Minibinder variants against a CinA C-terminal domain-containing protein

A valine sits between charged neighbours on a helix of the target, with an arginine one turn before it and a glutamate directly after. The target is a CinA C-terminal domain-containing protein from Bacteroidaceae, possibly a single domain of it, and the binder is an 82-residue minibinder. All structures and binding outcomes here are computational estimates, and none has been measured.

Target sequence: MDELNRKSVMSLLKEDIYDILINTGVTISTAESCTGGNLASLFTYFSGSSTFYKGGVIAYANEVKTNLLGVDARLLVEDGAVSESVVVEMAKGVQRLLKSDCSIATSGIAGPLGGTVDKPVGTVWIAVVYKTKIITYKQQGDDGREINIIKACGNALRILKEVLVDKY

Starting binder: SKRLAKLKRQYHAIDAAIEAAFNKKNNGYYLEYKRTGDKKKYEKNKRAAQKENKAKRRAALKKYEEKVAVARKEMALTGEDQ

The two are predicted to dock like this:
């Protein structure tokens, strides 16, 4: 994405994804940590979204990941909440909980604080699960909290589009 | 069961406290780095804190798992449908 702002991300959803979801009947759920509900709000912005969007969980605390999404506590300890293994379990968890065809999960460090040596600020793991297929993406680079969050939403939607157009 | 749910709540409280203490320490190192510019010291301190944090979190999880194992054995001796 050459320009990172909410309007450009909303355009990606509206122009590239919305009609696919309406026409195919694929349902979606979200499990968000660092994006804090921003991904869910993009899905619900346009009228008619209730036909495909089931809802989501904002799993900000580790206990929410474990208790609501079934994320294994051992993974949270060993790999950390910001990890491929945890974000995949978050996506599978919300898919199961809300019985959606597709799910998207985000877990990362938006900043300005919270980074570690091996996971600097701006690190965001994203998972998209469609039925049994899983695609993950690791976002890197710190462009500031607001941009890091919007970038994660944009990357999540880009990956969703790839899954929906059957190019994986 | 009520017993297993209580153990789980206690574990999450302990784990959250360990994470909060780590975040406070890590944030302090970041603020010191911003003041002094000493990136090498910052990275060294963060690595040590991360290692200590992981060790504390592993120990807390292990103790929780041991308590659950004991509770499950005791519940099996008195009634396992709970």
């Amino acid at each position: 994405m050459d320009e990172l702002n909410r309007k450009s991300v909303m355009s990606l959803l509206k122009e590239d994804i919305y009609d696919i979801l309406i026409n195919t009947g694929v349902t979606i759920s979200t499990a968000e940590s660092c994006t804090g509900g921003n991904l869910a709000s993009l899905f619900t912005y346009f009228s008619g979204s209730s036909t495909f969007y089931k809802g989501g969980v904002i799993a900000y605390a580790n206990e929410v990941k474990t208790n609501l999404l079934g994320v294994d506590a051992r993974l949270l300890v060993e790999d950390g909440a910001v990890s491929e293994s945890v974000v995949v379990e978050m996506a599978k968890g919300v898919q199961r909980l809300l019985k959606s065809d597709c799910s998207i999960a985000t877990s990362g460090i938006a900043g300005p604080l919270g980074g570690t040596v091996d996971k600097p600020v701006g690190t965001v793991w994203i998972a998209v699960v469609y039925k049994t297929k899983i695609i993950t993406y690791k976002q890197q680079g710190d462009d500031g909290r607001e941009i890091n969050i919007i970038k994660a939403c944009g990357n999540a939607l880009r990956i969703l589009k790839e899954v929906l157009v059957d190019k994986y | 069961s009520k017993r297993l749910a209580k153990l789980k709540r206690q574990y999450h409280a302990i784990d959250a406290a360990i994470e909060a203490a780590f975040n406070k320490k890590n944030n302090g190192y970041y603020l010191e780095y911003k003041r002094t510019g000493d990136k090498k010291k910052y990275e060294k301190n963060k690595r040590a804190a991360q290692k200590e944090n992981k060790a504390k979190r592993r120990a807390a999880l292990k103790k929780y798992e041991e308590k659950v194992a004991v509770a499950r054995k005791e519940m099996a001796l008195t009634g396992e449908d709970q």

That valine, Val77, belongs to a helical patch of the target spanning Asn62 to Glu78. The site also takes in a target loop from Pro112 to Asp118. Each mutant is made from and compared with the parent sequence, meaning the best design so far, which at first is the starting binder.

Swapping asparagine 23 to histidine, in the binder's first helix, leaves computed binding about the same. Neither side chain keeps a steady contact with the target, so the ring presumably has nothing to act on. The parent sequence keeps Asn23.

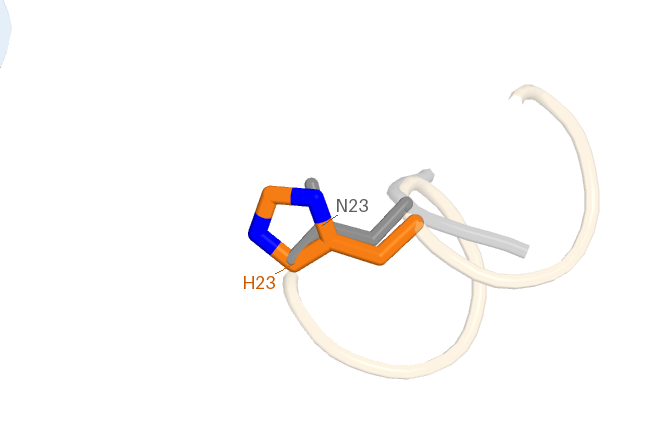
Asparagine 23 to histidine, with the old side chain gray and the new one orange; target residues, blue in close-ups, are too distant to appear here. In every panel, a dashed line is a polar contact in that particular model; only those that persist from model to model count as bonds in the text.

With glutamate 65 to tryptophan, in the second helix, predicted affinity decreases. Glu65 forms a salt bridge with the target's Arg74, whereas the tryptophan finds no lasting partner. Losing the charge pair is the likely cost, and the swap is dropped.

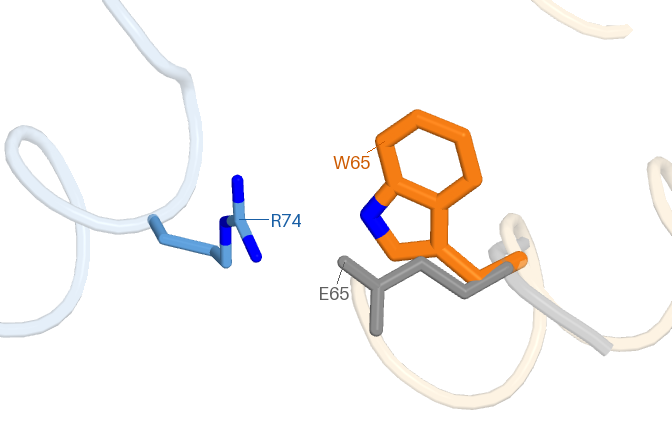
Glutamate 65 to tryptophan, beside the target's Arg74.

The mutant with lysine 54 to histidine, also in the second helix, ranks worse. Lys54 lies against the target's Glu78 and hydrogen bonds to its backbone, while histidine moves both interactions to Val77. A long, positive side chain probably suits this acidic spot better than a short, mostly neutral ring. Lys54 stays.

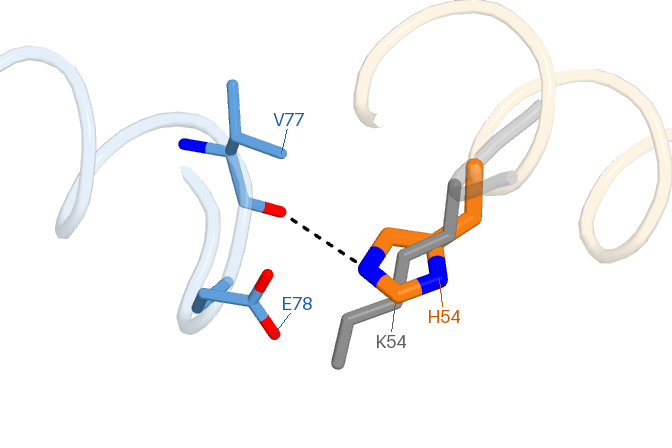
Lysine 54 to histidine, with Val77 and Glu78 of the target.

Changing leucine 61 to isoleucine makes little difference to predicted affinity. From the second helix, either residue nestles against the target's Ala73, Arg74 and Val77. The two hydrophobic isomers seem to cover this surface equally well despite their different branching, and the parent sequence retains leucine.

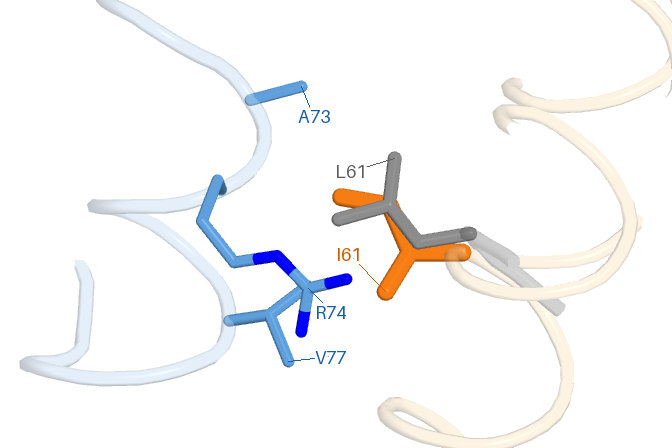
Leucine 61 to isoleucine, with the target's Ala73, Arg74 and Val77.

For tyrosine 30 to arginine, in the first helix, computed binding goes down. Both side chains rest on Leu113 in the target loop, so the contact itself survives. A charged, flexible arginine may be a poorer neighbour for that leucine than an aromatic ring is. The swap is not kept.

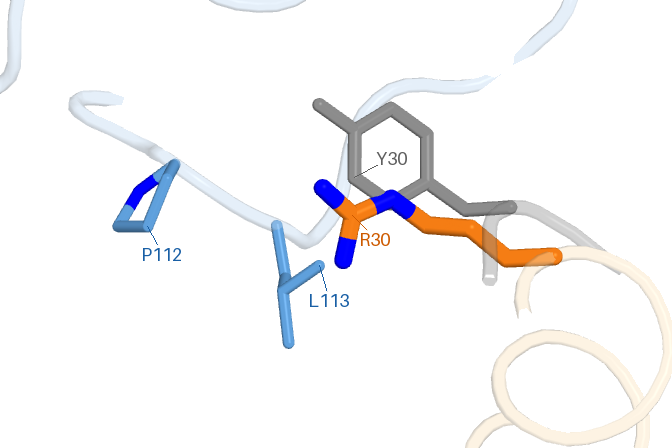
Tyrosine 30 to arginine, near the target's Pro112 and Leu113.

Swapping tyrosine 11 to leucine makes the design far less likely to bind, by the model. Tyr11, in the first helix, only grazes the target's Ala73 and Val77, yet the mutant cannot be placed on the target with any confidence. Such light contacts do not explain so large a loss. The ring may help hold the binder's helices in position, and it stays.

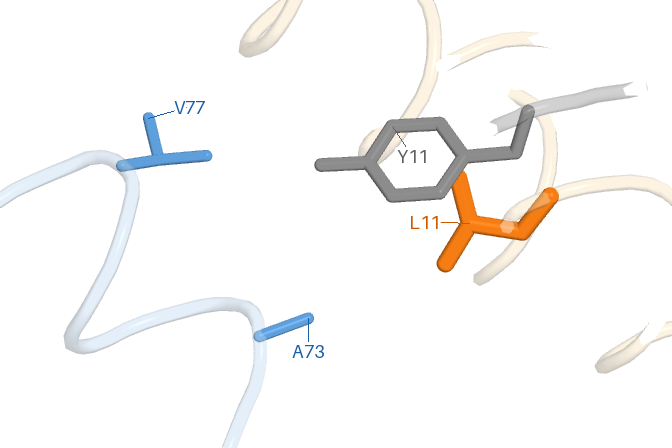
Tyrosine 11 to leucine, with Ala73 and Val77 of the target.

With lysine 8 to asparagine, early in the first helix, predicted affinity increases. Old and new residues both hydrogen bond to the target's Asn67, so the contacts give no clear reason. One possibility is that a short, neutral amide makes the bond with less loss of freedom than a long lysine. Asn8 becomes part of the parent sequence.

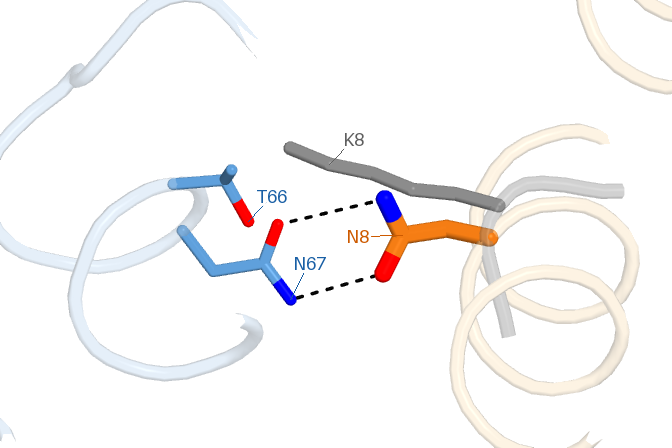
Lysine 8 to asparagine, beside the target's Thr66 and Asn67.

The tyrosine 30 to valine mutant ranks about level with this new parent sequence. The smaller valine only just reaches the target's Leu113, against which tyrosine sits fully. Close packing here therefore looks dispensable, which suggests that arginine's drawback is its charge or length rather than the missing ring. Tyr30 is retained.

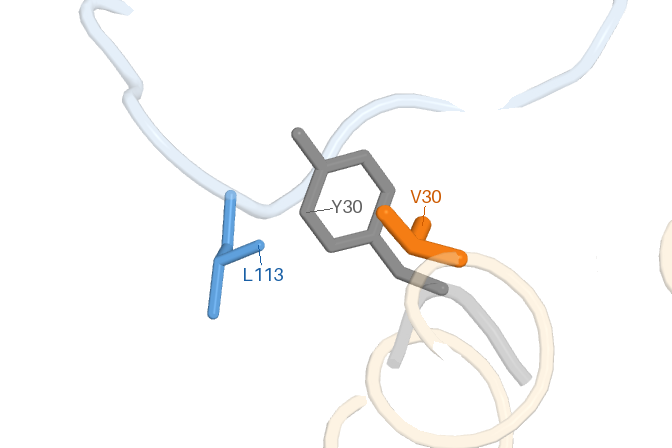
Tyrosine 30 to valine, with the target's Leu113.

On swapping histidine 12 to phenylalanine, in the first helix, computed binding goes up. In the parent sequence, His12 lies against the target's Glu63 and Thr66 and hydrogen bonds to Thr66. Phenylalanine gives up that bond, keeps the packing and extends it to Asn62. A larger nonpolar ring over the carbon atoms of these polar residues appears to be worth more than the hydrogen bond. Phe12 is carried forward with Asn8.

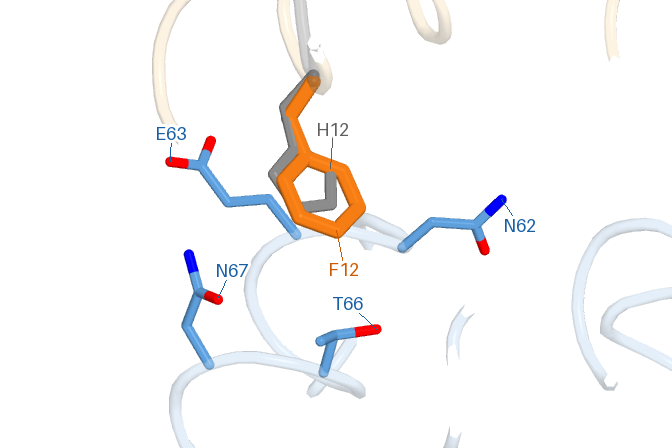
Histidine 12 to phenylalanine, among the target's Asn62, Glu63, Thr66 and Asn67.

Changing phenylalanine 22 to aspartate leaves predicted affinity essentially where it is. This first-helix phenylalanine brushes the target's Thr116, and aspartate has no persistent contact at all. So light a touch seems to contribute little, and the parent sequence is unchanged.

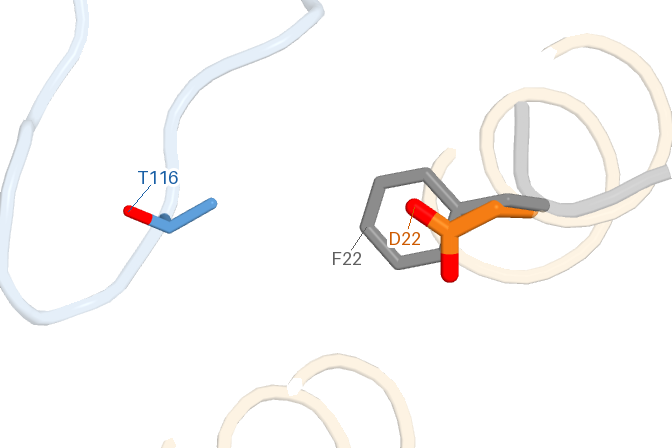
Phenylalanine 22 to aspartate, near Thr116 of the target.

Asparagine 27 to phenylalanine, further along the first helix, gives a mutant about as likely to bind, by the model. Both residues sit against the target's Leu113. An aromatic ring is a natural partner for leucine, but here it reaches no additional target residue, which may be why it brings no gain. Asn27 stays.

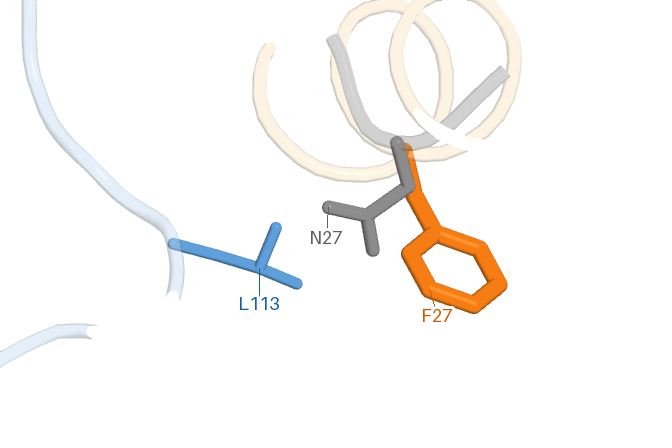
Asparagine 27 to phenylalanine, beside the target's Leu113.

With arginine 9 to lysine, computed binding holds steady. Although this first-helix position adjoins the binder's Asn8, neither side chain engages the target consistently, and the positive charge is preserved. The swap is not carried forward.

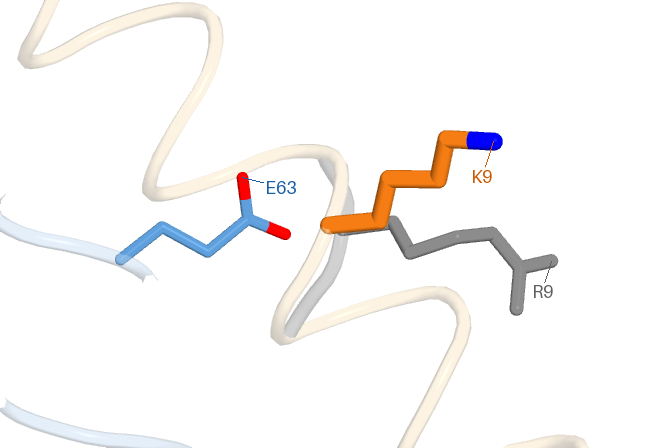
Arginine 9 to lysine, with the target's Glu63.

Swapping glutamine 50 to serine, in the second helix, hardly moves the ranking. Gln50 leans on the target's Thr116 and hydrogen bonds to Asp118, while the short serine loses the bond and only skims Thr116. Those contacts seem to add little, perhaps because water can satisfy the same polar groups. The parent sequence keeps Gln50.

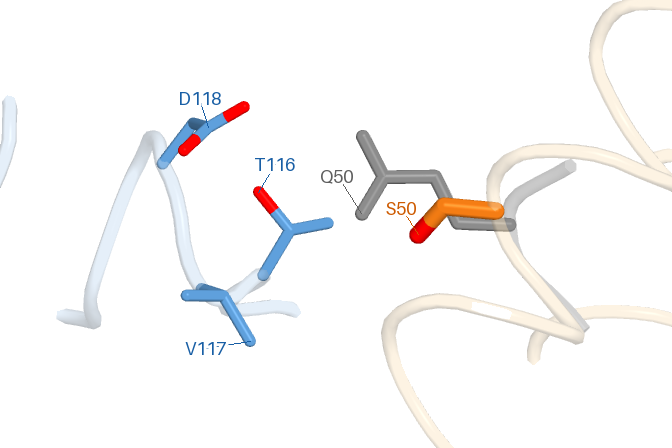
Glutamine 50 to serine, with Thr116, Val117 and Asp118 of the target.

For aspartate 15 to histidine, in the first helix, predicted affinity is lower. Asp15 makes only glancing contact with the target's Asn62. Histidine hydrogen bonds to that residue, and the binder's Arg57 gains a bond to the backbone of the target's Val77. These added contacts do not explain the decline, which might come from the extra bulk or the lost negative charge. Asp15 remains.

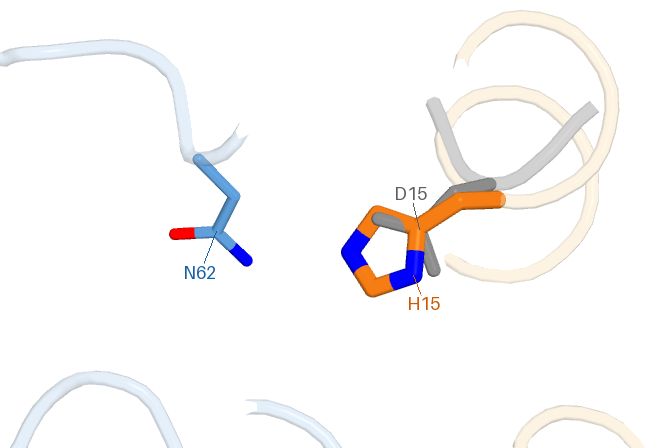
Aspartate 15 to histidine, beside the target's Asn62.

The glutamate 65 to aspartate mutant ranks about the same as the parent sequence. Though shorter by one carbon, aspartate preserves the salt bridge to the target's Arg74. Taken with the tryptophan result, this suggests that the negative charge matters more than the exact reach. Glu65 is left in place.

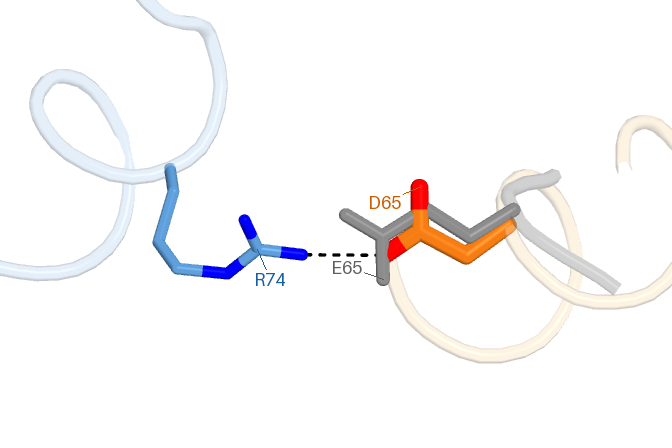
Glutamate 65 to aspartate, with Arg74 of the target.

Changing arginine 58 to tryptophan, in the second helix, has no clear effect on predicted affinity. Arg58 touches the target's Val77 and forms a salt bridge with Glu78, whereas tryptophan spreads over Arg74, Val77 and Glu78 and hydrogen bonds to Glu78. Elsewhere in the binder, Lys54 takes over the salt bridge and Gln50 loses its bond to the target's Asp118. The gains and losses plausibly cancel, and Arg58 stays.

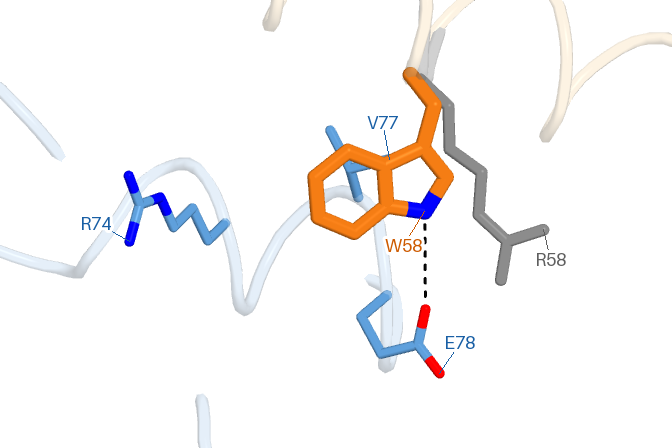
Arginine 58 to tryptophan, with the target's Arg74, Val77 and Glu78.

With lysine 46 to serine, in the second helix, predicted affinity is higher. Lys46 presses on the target's Thr116, while serine only brushes Thr116 and Val117. The binder's Asn26 and Asn27 now hydrogen bond to the target backbone at Gly115 and Gly114 respectively, and its Leu31 meets the target's Leu113, although Gln50 loses its bond to the target's Asp118. Removing the long side chain may let the loop settle against the first helix. Ser46 joins the parent sequence.

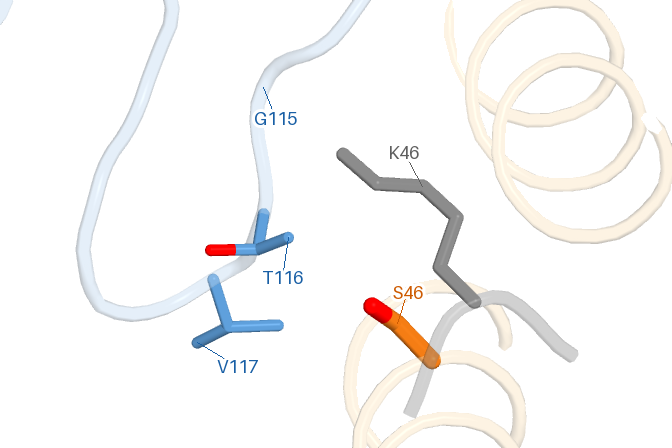
Lysine 46 to serine, near the target's Gly115, Thr116 and Val117.

Swapping glutamate 43 to lysine, also in the second helix, leaves computed binding much as it is. Both residues lie against the target's Val117, probably through the carbon part of the side chain, which would explain why reversing the charge matters so little. Glu43 is kept.

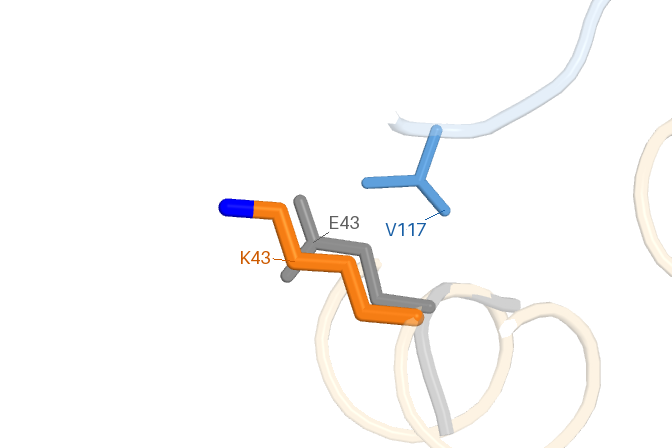
Glutamate 43 to lysine, beside Val117 of the target.

The best design overall combines lysine 8 to asparagine, histidine 12 to phenylalanine and lysine 46 to serine. It ranks far better than the starting binder, and its interface is predicted with confidence.

Final binder: SKRLAKLNRQYFAIDAAIEAAFNKKNNGYYLEYKRTGDKKKYEKNSRAAQKENKAKRRAALKKYEEKVAVARKEMALTGEDQ

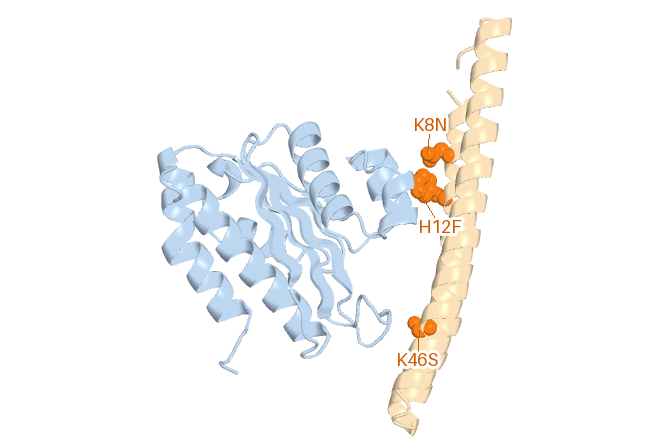
The whole final complex, with the target pale blue, the binder pale orange and the side chains that differ from the start as orange spheres.

Against the target's helical patch, the predictions favor a short amide at binder position 8 for Asn67 and a nonpolar aromatic ring at position 12 over Asn62, Glu63 and Thr66. Around the target's Val77, they favor leucine or isoleucine at position 61, flanked by complementary charges: an acid at 65 for the target's Arg74 and lysine at 54 for its Glu78. Position 58 can meet that same glutamate with arginine or tryptophan.

At the target loop, the predictions favor a small side chain such as serine at position 46, with the binder's Asn26 and Asn27 bonding to the glycine backbone and its Leu31 against the target's Leu113. Position 30 accepts tyrosine or valine, and positions 9, 22, 23, 43 and 50 are indifferent to the swaps tried. The changes to avoid, by the model, are arginine at 30, histidine at 15 or 54, tryptophan in place of the acid at 65 and, above all, leucine in place of Tyr11, however little that tyrosine appears to touch the target.